# Reading a Cupin Epitope: Changes in an Antibody Fv

The target is a Cupin from an unclassified member of the Chloroflexota, and the sequence shown may be one domain of it. Cupins are known for their beta-barrel fold.

Target: MLVQAVEPVIYEDIEALIKDIPPESIVSRTILKTEYGNVTLFGFDAGQSLSEHTSTRPAIMHFLRGEATVTLDEQVVDARPGTWIHMAAGQKHGILARTTVVMLLLLFNATE

The binder is an antibody Fv, made of a heavy chain (HC) and a light chain (LC). Residues are numbered sequentially along each chain as shown.

Starting design: VH: EVQLVESGGGLVQPGGSLRLSCAASGFTIRYYEMHWVRQAPGKGLEWVASIDQDIGMKYYADSVKGRFTISADTSKNTAYLQMNSLRAEDTAVYYCAREDYSEALDYWGQGTLVTVSS VL: DIQMTQSPSSLSASVGDRVTITCRASQSIYSNLAWYQQKPGKAPKLLIYSASKLQSGVPSRFSGSRSGTDFTLTISSLQPEDFATYYCQQALDHPYTFGQGTKVEIK

Modelled complex:
């Protein structure tokens, strides 16, 4: 059985992939997509939000640029560059960008 | 068994509206990104829209942006495509499809024909 | 947007022939590419995912490979049921664009 080697995925500056965020919009770029998880880079125009929802997968939010208000059930977090949040599957959360925001979202798939 | 059944296609005048439904069975759509793909008569496949409930995002092809809206009703296990301001070039068979963690559209419905008569 | 350029647009082949179809991405998509088979009047059927992984129930005469942004679907010995149209699709990022298709016809 031949097993095909997995080559590294390299971005020299992932934040640079979000160059233009149209007014009143949220844009995204897929960074990594694998059987064990996905990584998506988000760009929010100031004032944009993802309303409260849940994910069926555990997730990490990692903020690279800007300031956001993150709701986690009853908790409110002031997110800024460097903020790193782990969420279990089913955790209610919402995001309101107070400035232009760039954020990485890591989603972890179930394993055998 | 996984099944997807599209419905709601038909004949409509330019500028009209239709809502397509994609009823799913054998799996729960909440856990999967759901897609709409269309195929004009004698032409290739064109990706139209998708909804990913885990990240809270909806995505659209430029050709339909502003006119089509994708949605999902988890309680009915059904995805929808609301099509407004229809044009002749929207004439196609519309398929719904499931994307799983294998990074591909692994199950497709039979398709529903939309004809926009000029 | 990532463009997928598929070639040839059609080909004629005989049962038993080795058939090769190629697809080029306009930028790196790594191995995030799928191949589909579609017969007239039917929905597409997934053959290959992640560039080279065979979908369950698909015959082993089908294989996929990648070299950079060039992707290849190979049918090692064409069978009568393989006369169909084949599509590649990049599955890295939205919009999930398709190649224009390759029709494989009996010679």
């Amino acid at each position: 059985m031949l097993v095909q080697a997995v080559e590294p995925v390299i971005y020299e500056d992932i934040e640079a992939l979000i160059k233009d965020i149209p007014p009143e919009s949220i844009v995204s770029r897929t960074i990594l997509k694998t059987e064990y998880g996905n990584v998506t880079l988000f760009g929010f125009d100031a004032g944009q939000s993802l309303s409260e929802h849940t994910s069926t997968r555990p997730a990490i939010m990692h903020f690279l640029r800007g300031e956001a208000t993150v709701t986690l059930d009853e908790q409110v977090v002031d997110a800024r560059p460097g903020t790193w949040i782990h969420m279990a599957a089913g955790q209610k959360h919402g995001i309101l960008a107070r400035t232009t925001v760039v954020m990485l979202l890591l989603l972890f798939n179930a394993t055998e | 068994e996984v099944q997807l059944v599209e419905s709601g296609g038909g004949l409509v005048q330019p500028g009209g509206s239709l809502r397509l439904s994609c009823a799913a069975s054998g799996f729960t759509i909440r856990y999967y990104e759901m897609h709409w793909v269309r195929q004009a008569p004698g032409k290739g496949l064109e990706w139209v829209a998708s909804i990913d409930q885990d990240i809270g995002m909806k995505y659209y092809a430029d050709s339909v942006k502003g006119r089509f809206t994708i949605s999902a009703d988890t309680s009915k296990n059904t995805a929808y495509l609301q099509m407004n301001s229809l044009r002749a070039e929207d004439t196609a068979v519309y398929y719904c499809a499931r994307e799983d963690y294998s990074e591909a559209l692994d199950y497709w419905g039979q398709g529903t024909l939309v004809t926009v008569s000029s | 947007d990532i463009q997928m350029t598929q070639s040839p647009s059609s080909l004629s082949a005989s049962v038993g022939d080795r058939v090769t179809i190629t697809c080029r991405a306009s930028q790196s998509i790594y191995s995030n590419l799928a191949w589909y088979q579609q017969k007239p009047g039917k929905a597409p059927k997934l053959l290959i995912y992640s560039a080279s992984k065979l979908q369950s129930g698909v015959p082993s005469r089908f294989s996929g490979s990648r070299s950079g942004t060039d992707f290849t679907l190979t049918i090692s010995s064409l069978q009568p049921e393989d006369f169909a149209t084949y599509y590649c699709q990049q599955a890295l990022d939205h919009p999930y664009t398709f190649g224009q298709g390759t029709k494989v016809e009996i010679k």

The site poses a mixed chemical problem. Its strands offer basic side chains (Arg29, Lys33), an oily patch (Ile26, Phe42, Leu105, Leu107) and exposed backbone. Its loops add small polar residues (Thr54, Ser55, Thr56), the basic Arg57 and the acidic Glu35. A binder has to answer charge with charge, grease with grease, and polar groups with hydrogen bonds, all at once.

Every structure and outcome here is computed, not measured in a laboratory. Each variant is built on the best design so far and compared with it.

## HC Asp54 to Pro

What happens when HC Asp54, in CDR-H2, becomes proline?

The variant is far less likely to bind, by the model, and the starting design remains the best. HC Asp54 forms a salt bridge with the target's Arg57, hydrogen-bonds to Thr56 and its backbone, and lies against Ser55 and Thr56. The model finds no dependable position for the proline. A likely reason is that proline's side chain has neither the charge nor the polar atoms to replace those bonds.

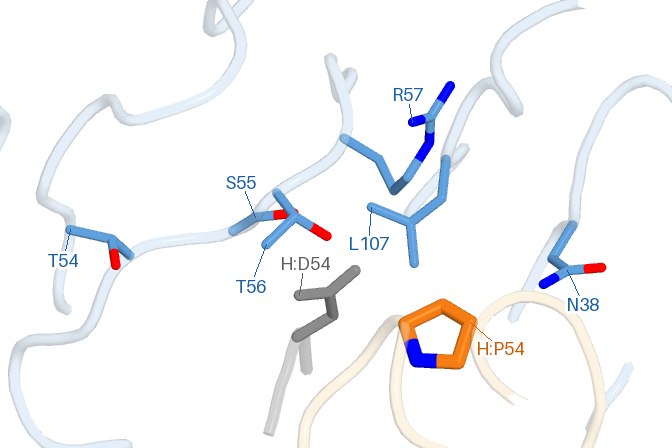
Close-up of HC Asp54 to Pro, with the old side chain in gray, the new one in orange and target residues Thr54, Ser55, Thr56 and Arg57 among those in blue. These views use one predicted model apiece and draw its polar contacts as dashes; the discussion ignores those that don't recur across predictions.

## LC Asn32 to Glu

LC Asn32 sits in CDR-L1, near the target's Lys33. Does a negative charge help there?

Predicted affinity falls, and LC Asn32 stays. Opposite charges should attract, yet LC Glu32 only grazes Lys33, just as asparagine does. Nearby, LC Tyr30 gains contact with the target's Tyr11, while LC Asp93 loses its contact with the Thr30 side chain, including a hydrogen bond. That loss may contribute, but the contacts at position 32 itself do not explain the result.

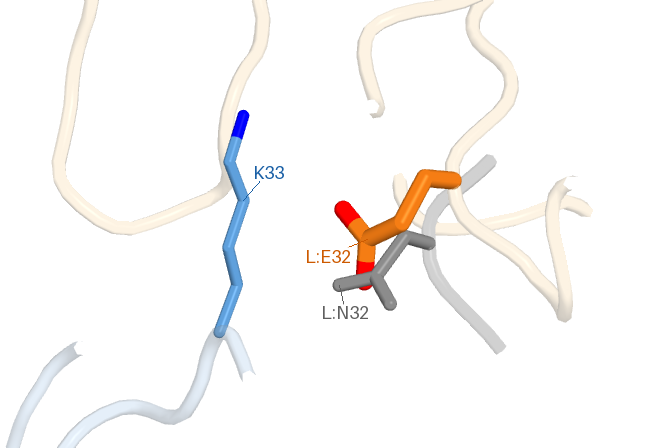
Close-up of LC Asn32 to Glu, with the target's Lys33.

## LC Ala91 to Ser

Does a small polar side chain at LC Ala91, in CDR-L3, make a difference?

Hardly any: the modelled interaction is about as strong as before, so the best design so far keeps its alanine. At this position the backbone, not the side chain, hydrogen-bonds to the target's Lys33, and serine preserves that bond. LC Leu92 loses its packing against Thr30, without a clear effect on the prediction. The likely reason for the small change is that the key contact does not depend on the side chain.

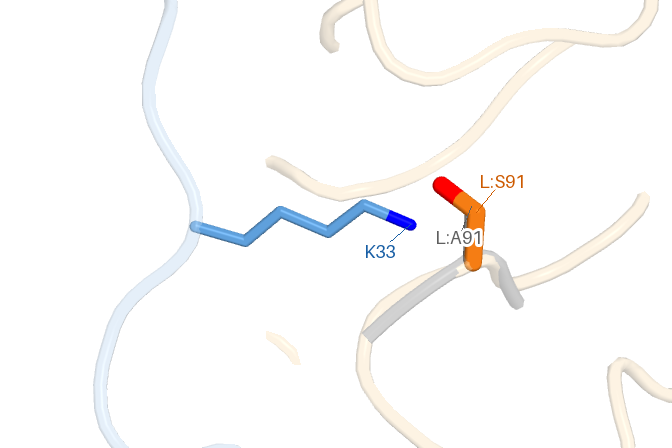
Close-up of LC Ala91 to Ser, with the target's Lys33.

## HC Asp54 to Thr with LC Leu92 to Asp

Two changes come together here: HC Asp54 to Thr in CDR-H2, and LC Leu92 to Asp in CDR-L3. Can the pair hold the interface?

The modelled interaction becomes far weaker, and neither change is kept. HC Asp54 loses its salt bridge with the target's Arg57 and its bonds to Thr56. LC Leu92 loses its packing on Thr30 and its backbone hydrogen bond there. Neither new side chain settles into a reliable position. Threonine is polar but uncharged, so it cannot pair with Arg57, which probably matters; still, the pair does not show how much each change costs.

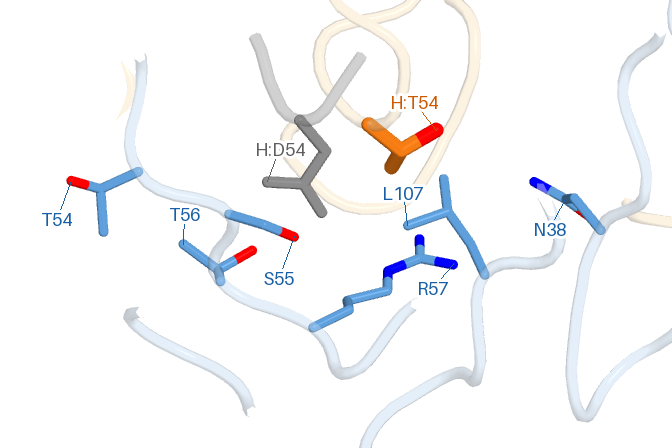
Close-up of HC Asp54 to Thr, with target residues Thr54, Ser55, Thr56 and Arg57 among those drawn.

## LC Tyr96 to Lys

LC Tyr96 lies in CDR-L3, facing the target's Lys33. What does a lysine do in its place?

By the model, this variant is less likely to bind, and the tyrosine stays. LC Tyr96 hydrogen-bonds to Lys33; LC Lys96 instead brings a second positive charge close to it. Repulsion between like charges is the probable reason. LC Asp93 also loses packing against the target's Arg29 and Thr30.

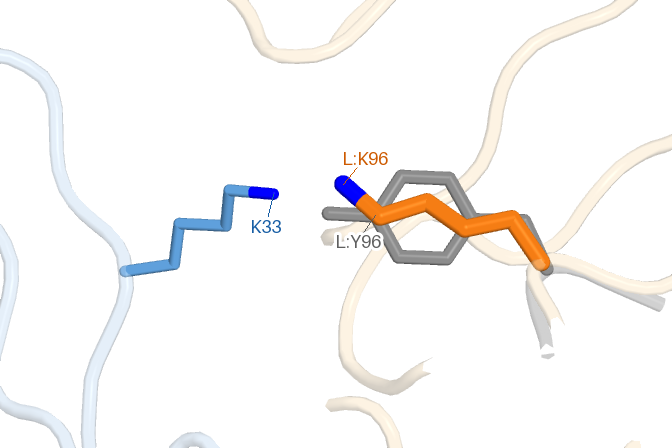
Close-up of LC Tyr96 to Lys, with the target's Lys33.

## LC Leu92 to Pro

What if LC Leu92, in CDR-L3, becomes proline, which is also nonpolar?

Predicted affinity drops sharply, and leucine is retained. The backbone hydrogen bond to the target's Thr30 survives, but the side chain's packing there does not. Neighbors suffer too: LC Ala91 loses its backbone bond to Lys33, LC Tyr96 its hydrogen bond to Lys33, and LC Asp93 its packing on Thr30. These scattered losses suggest that the change disturbs the loop as a whole, not just one contact.

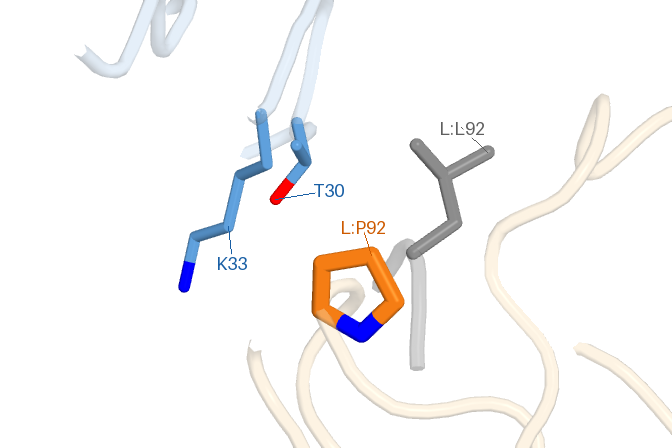
Close-up of LC Leu92 to Pro, with target residues Thr30 and Lys33.

## LC Leu92 to Ser

And if LC Leu92 becomes serine, small and polar?

The modelled interaction weakens, so leucine again remains. Serine only brushes the target's Thr30, where leucine packs and its backbone hydrogen-bonds. LC Ala91 loses its backbone bond to Lys33, and LC Asp93 loses its hydrogen bonds to Thr30. Serine's smaller size probably leaves it short of the surface that leucine covers.

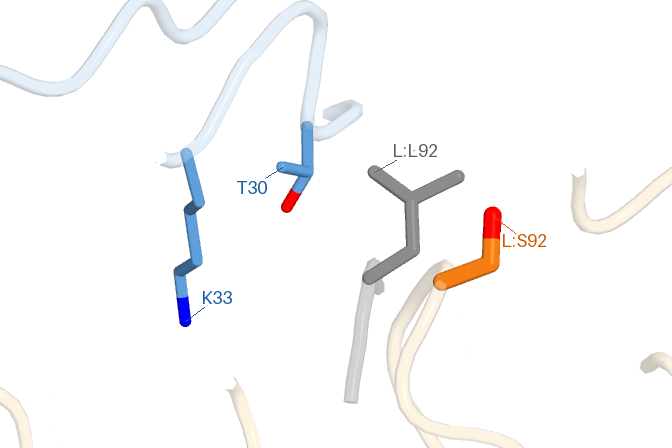
Close-up of LC Leu92 to Ser, with target residues Thr30 and Lys33.

## HC Gly56 to Ala

HC Gly56, in CDR-H2, has no side chain beyond hydrogen. Is there room for a methyl group?

There is, it seems: the variant is more likely to bind, by the model, and HC Ala56 is carried forward into a new best design. Glycine makes only slight contact with the target's Leu50 and His53, whereas alanine packs against His53. The small added nonpolar surface is a plausible source of the gain.

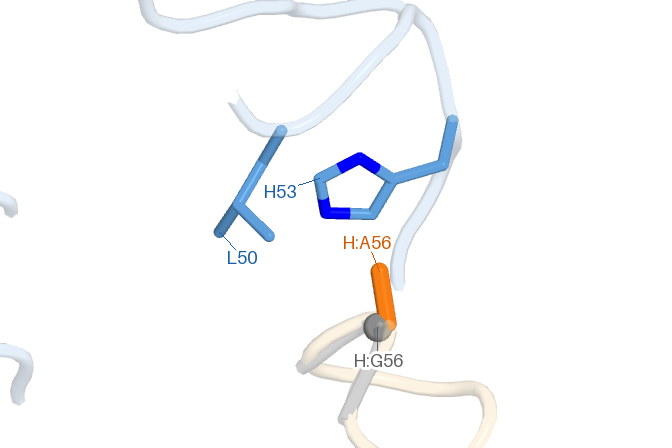
Close-up of HC Gly56 to Ala, with target residues Leu50 and His53.

## HC Glu103 to His with LC Tyr96 to Gly

Now HC Glu103, in CDR-H3, becomes histidine while LC Tyr96, in CDR-L3, becomes glycine. Does the pair pay off?

No; predicted affinity falls, and both original residues stay. HC His103 still packs on the target's Lys33 and adds a hydrogen bond to the backbone of Thr34. LC Gly96, however, has no steady contact, so tyrosine's hydrogen bond to Lys33 is gone. That loss may outweigh the gain, although the changes are not tested separately here.

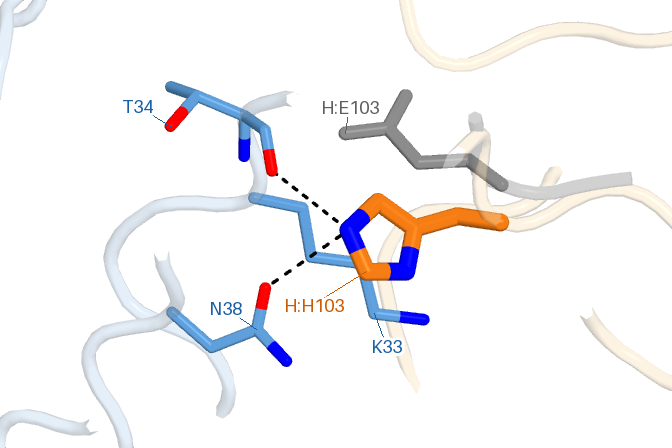
Close-up of HC Glu103 to His, with target residues Lys33, Thr34 and Asn38.

## LC Tyr30 to Gln

LC Tyr30 is a large aromatic residue in CDR-L1. Could the slimmer, polar glutamine serve better?

The modelled interaction gets stronger, and LC Gln30 joins HC Ala56 in the new best design. Tyrosine packs on the target's Val9. Glutamine keeps that contact, adds packing on Leu32 and hydrogen-bonds to the backbone of Ile31. Elsewhere, HC Ser102 gains a bond to the backbone of Thr34, and LC Asn32 one to the backbone of Lys33. Glutamine's polar amide probably suits this exposed strand backbone.

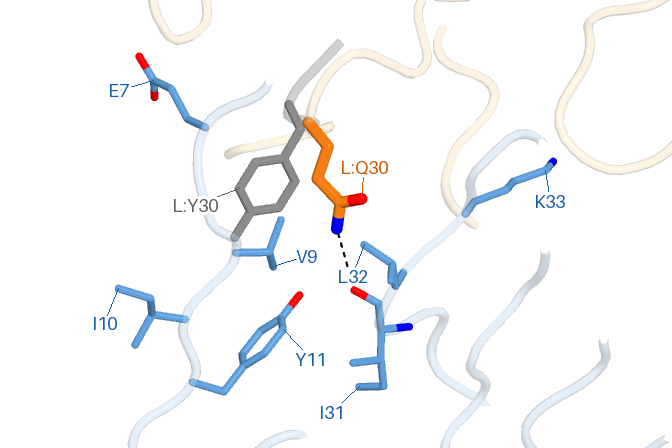
Close-up of LC Tyr30 to Gln, with target residues Val9, Ile31, Leu32 and Lys33 among those drawn.

## LC Ser31 to Thr

Does an extra methyl group at LC Ser31, in CDR-L1, matter?

The model sees little difference, and serine stays. Neither side chain has a steady contact with the target, which probably explains the flat result. Farther away, HC Tyr101 gains packing on Asn109, while HC Ser102 loses its bond to the backbone of Thr34.

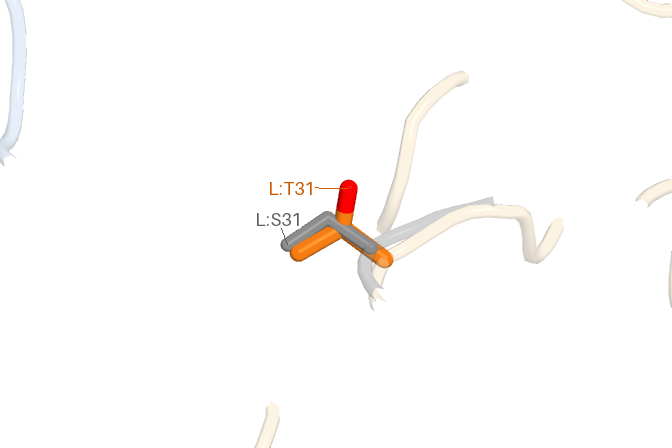
Close-up of LC Ser31 to Thr, where no target residue is close enough to be drawn.

## LC Ala91 to Ile

Serine has been tried at LC Ala91. What about the bulkier, oily isoleucine?

Predicted affinity is about level with the best design so far, which keeps its alanine. The backbone hydrogen bond to the target's Lys33 persists, and the larger side chain adds no listed contact. As with serine, the likely reason is that the backbone does the work.

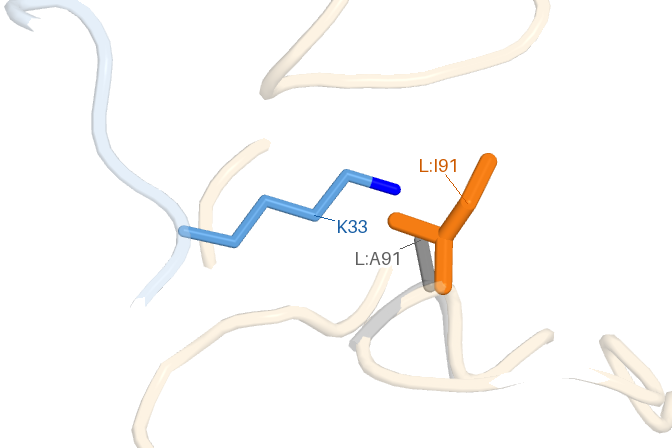
Close-up of LC Ala91 to Ile, with the target's Lys33.

## HC Gln53 to Met with LC Ala91 to Ile

Isoleucine returns at LC Ala91, this time with HC Gln53 to Met in CDR-H2. Does the pair do more?

Again the variant is about as likely to bind, by the model, and neither change is adopted. HC Met53 touches the target's His53 and Thr54 as lightly as glutamine does, and LC Ile91 keeps the backbone bond to Lys33. HC Tyr101 loses packing on Arg57, and HC Ser102 its bond to the backbone of Thr34. The light contact at HC position 53 probably leaves little to gain or lose.

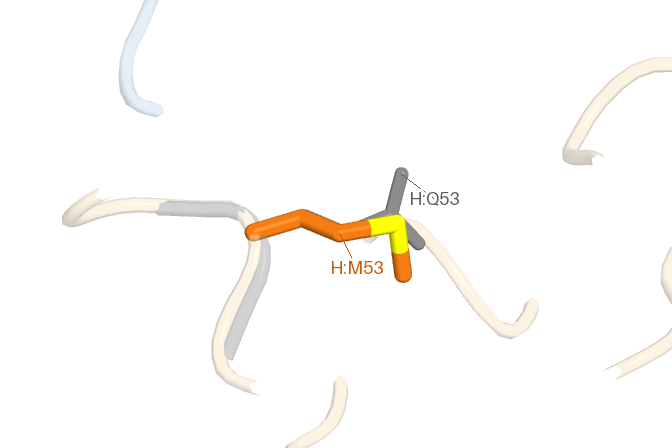
Close-up of HC Gln53 to Met, where no target residue is close enough to be drawn.

## HC Tyr31 to Ile with LC Leu92 to Met

HC Tyr31, in CDR-H1, becomes isoleucine as LC Leu92, in CDR-L3, becomes methionine. Can two nonpolar replacements stand in?

The modelled interaction weakens, and both originals stay. HC Tyr31 packs on the target's Thr56, but isoleucine scarcely reaches it, perhaps because it lacks the broad aromatic ring. LC Met92 retains both the packing and the backbone bond at Thr30. LC Asn32 swaps its bond to the Lys33 backbone for packing on that residue. The contacts point toward HC position 31, but the pair cannot prove it.

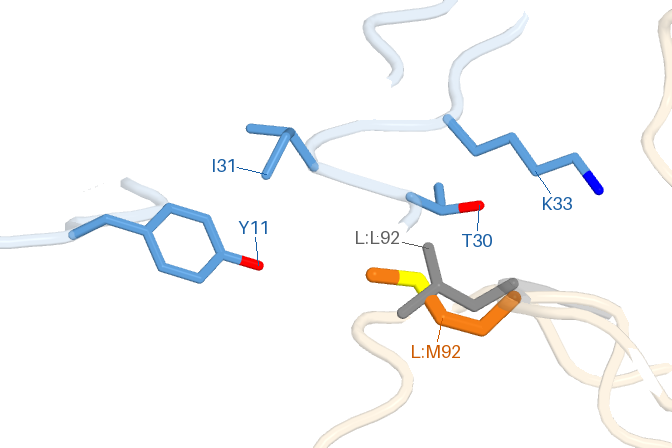
Close-up of LC Leu92 to Met, with target residues Tyr11, Thr30, Ile31 and Lys33.

## HC Glu103 to Lys with LC Ala91 to Ile

Finally, HC Glu103, in CDR-H3, reverses its charge to lysine, alongside LC Ala91 to Ile. What does the model make of this pair?

Predicted affinity rises, and both changes enter the best design. HC Glu103 only grazes the target's Lys33, and HC Lys103 has no steady contact. LC Ile91 keeps its backbone bond to Lys33. Around them, LC Gln30 gains a bond to the Lys33 backbone, LC Asn32 packs on Lys33, and HC Ser102 trades its bond at Thr34 for packing on Glu35. Removing a negative charge near the acidic Glu35 may help, but the contacts do not settle it. Isoleucine alone makes little difference, so the gain depends on HC Lys103 or on the combination.

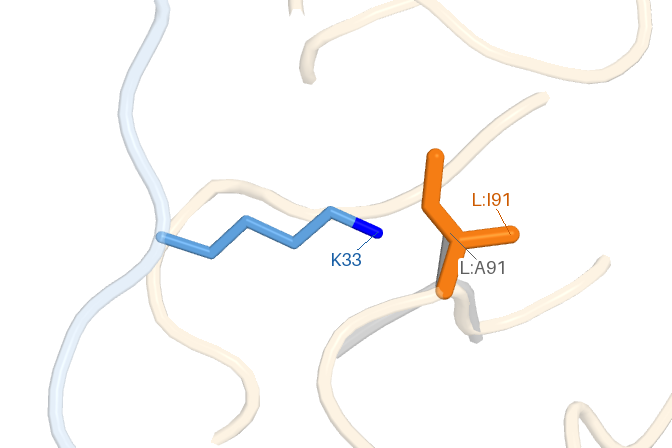
Close-up of LC Ala91 to Ile, with the target's Lys33.

## The best design overall

The last variant is the best overall. It carries HC Gly56 to Ala, HC Glu103 to Lys, LC Tyr30 to Gln and LC Ala91 to Ile, and its predicted binding is far better than the starting design's.

Final design: VH: EVQLVESGGGLVQPGGSLRLSCAASGFTIRYYEMHWVRQAPGKGLEWVASIDQDIAMKYYADSVKGRFTISADTSKNTAYLQMNSLRAEDTAVYYCAREDYSKALDYWGQGTLVTVSS VL: DIQMTQSPSSLSASVGDRVTITCRASQSIQSNLAWYQQKPGKAPKLLIYSASKLQSGVPSRFSGSRSGTDFTLTISSLQPEDFATYYCQQILDHPYTFGQGTKVEIK

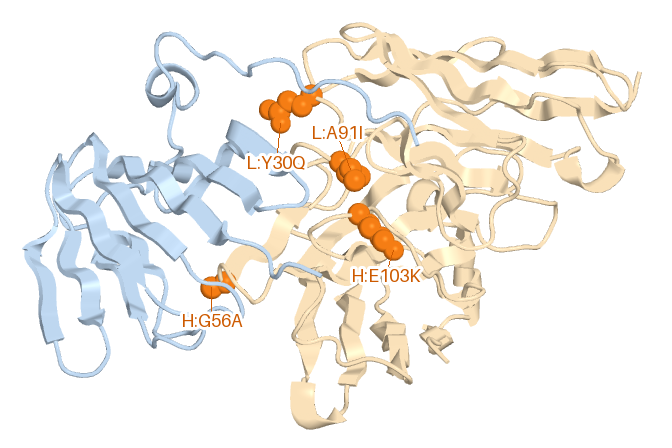
The whole final complex, with the target in pale blue, the binder in pale orange and the side chains that differ from the start as orange spheres.

## What this target wants from a binder

The predictions favor an acid at HC position 54, where aspartate pairs with the target's Arg57 and bonds to Thr56. Proline fares far worse, as does threonine, though threonine is tried only alongside another change. Beside it, HC position 56 favors a small nonpolar side chain that can pack on His53.

At LC position 92, leucine is the safest choice: proline and serine both lower predicted affinity, and aspartate and methionine appear only in weaker pairs. LC position 96 favors tyrosine, which hydrogen-bonds to Lys33. A positive charge there is best avoided, and glycine gives up the contact.

LC position 30 favors glutamine, which can both pack and bond to strand backbone. At LC position 32, glutamate is predicted to do worse than asparagine, despite the nearby lysine. LC position 91 works through its backbone and tolerates alanine, serine or isoleucine.

Two lessons stay tentative. HC position 31 seems to favor an aromatic ring over isoleucine, and HC position 103 seems to accept lysine, but both rest on paired changes. Where side chains barely meet the target, as at LC position 31 and HC position 53, the changes tried make little predicted difference.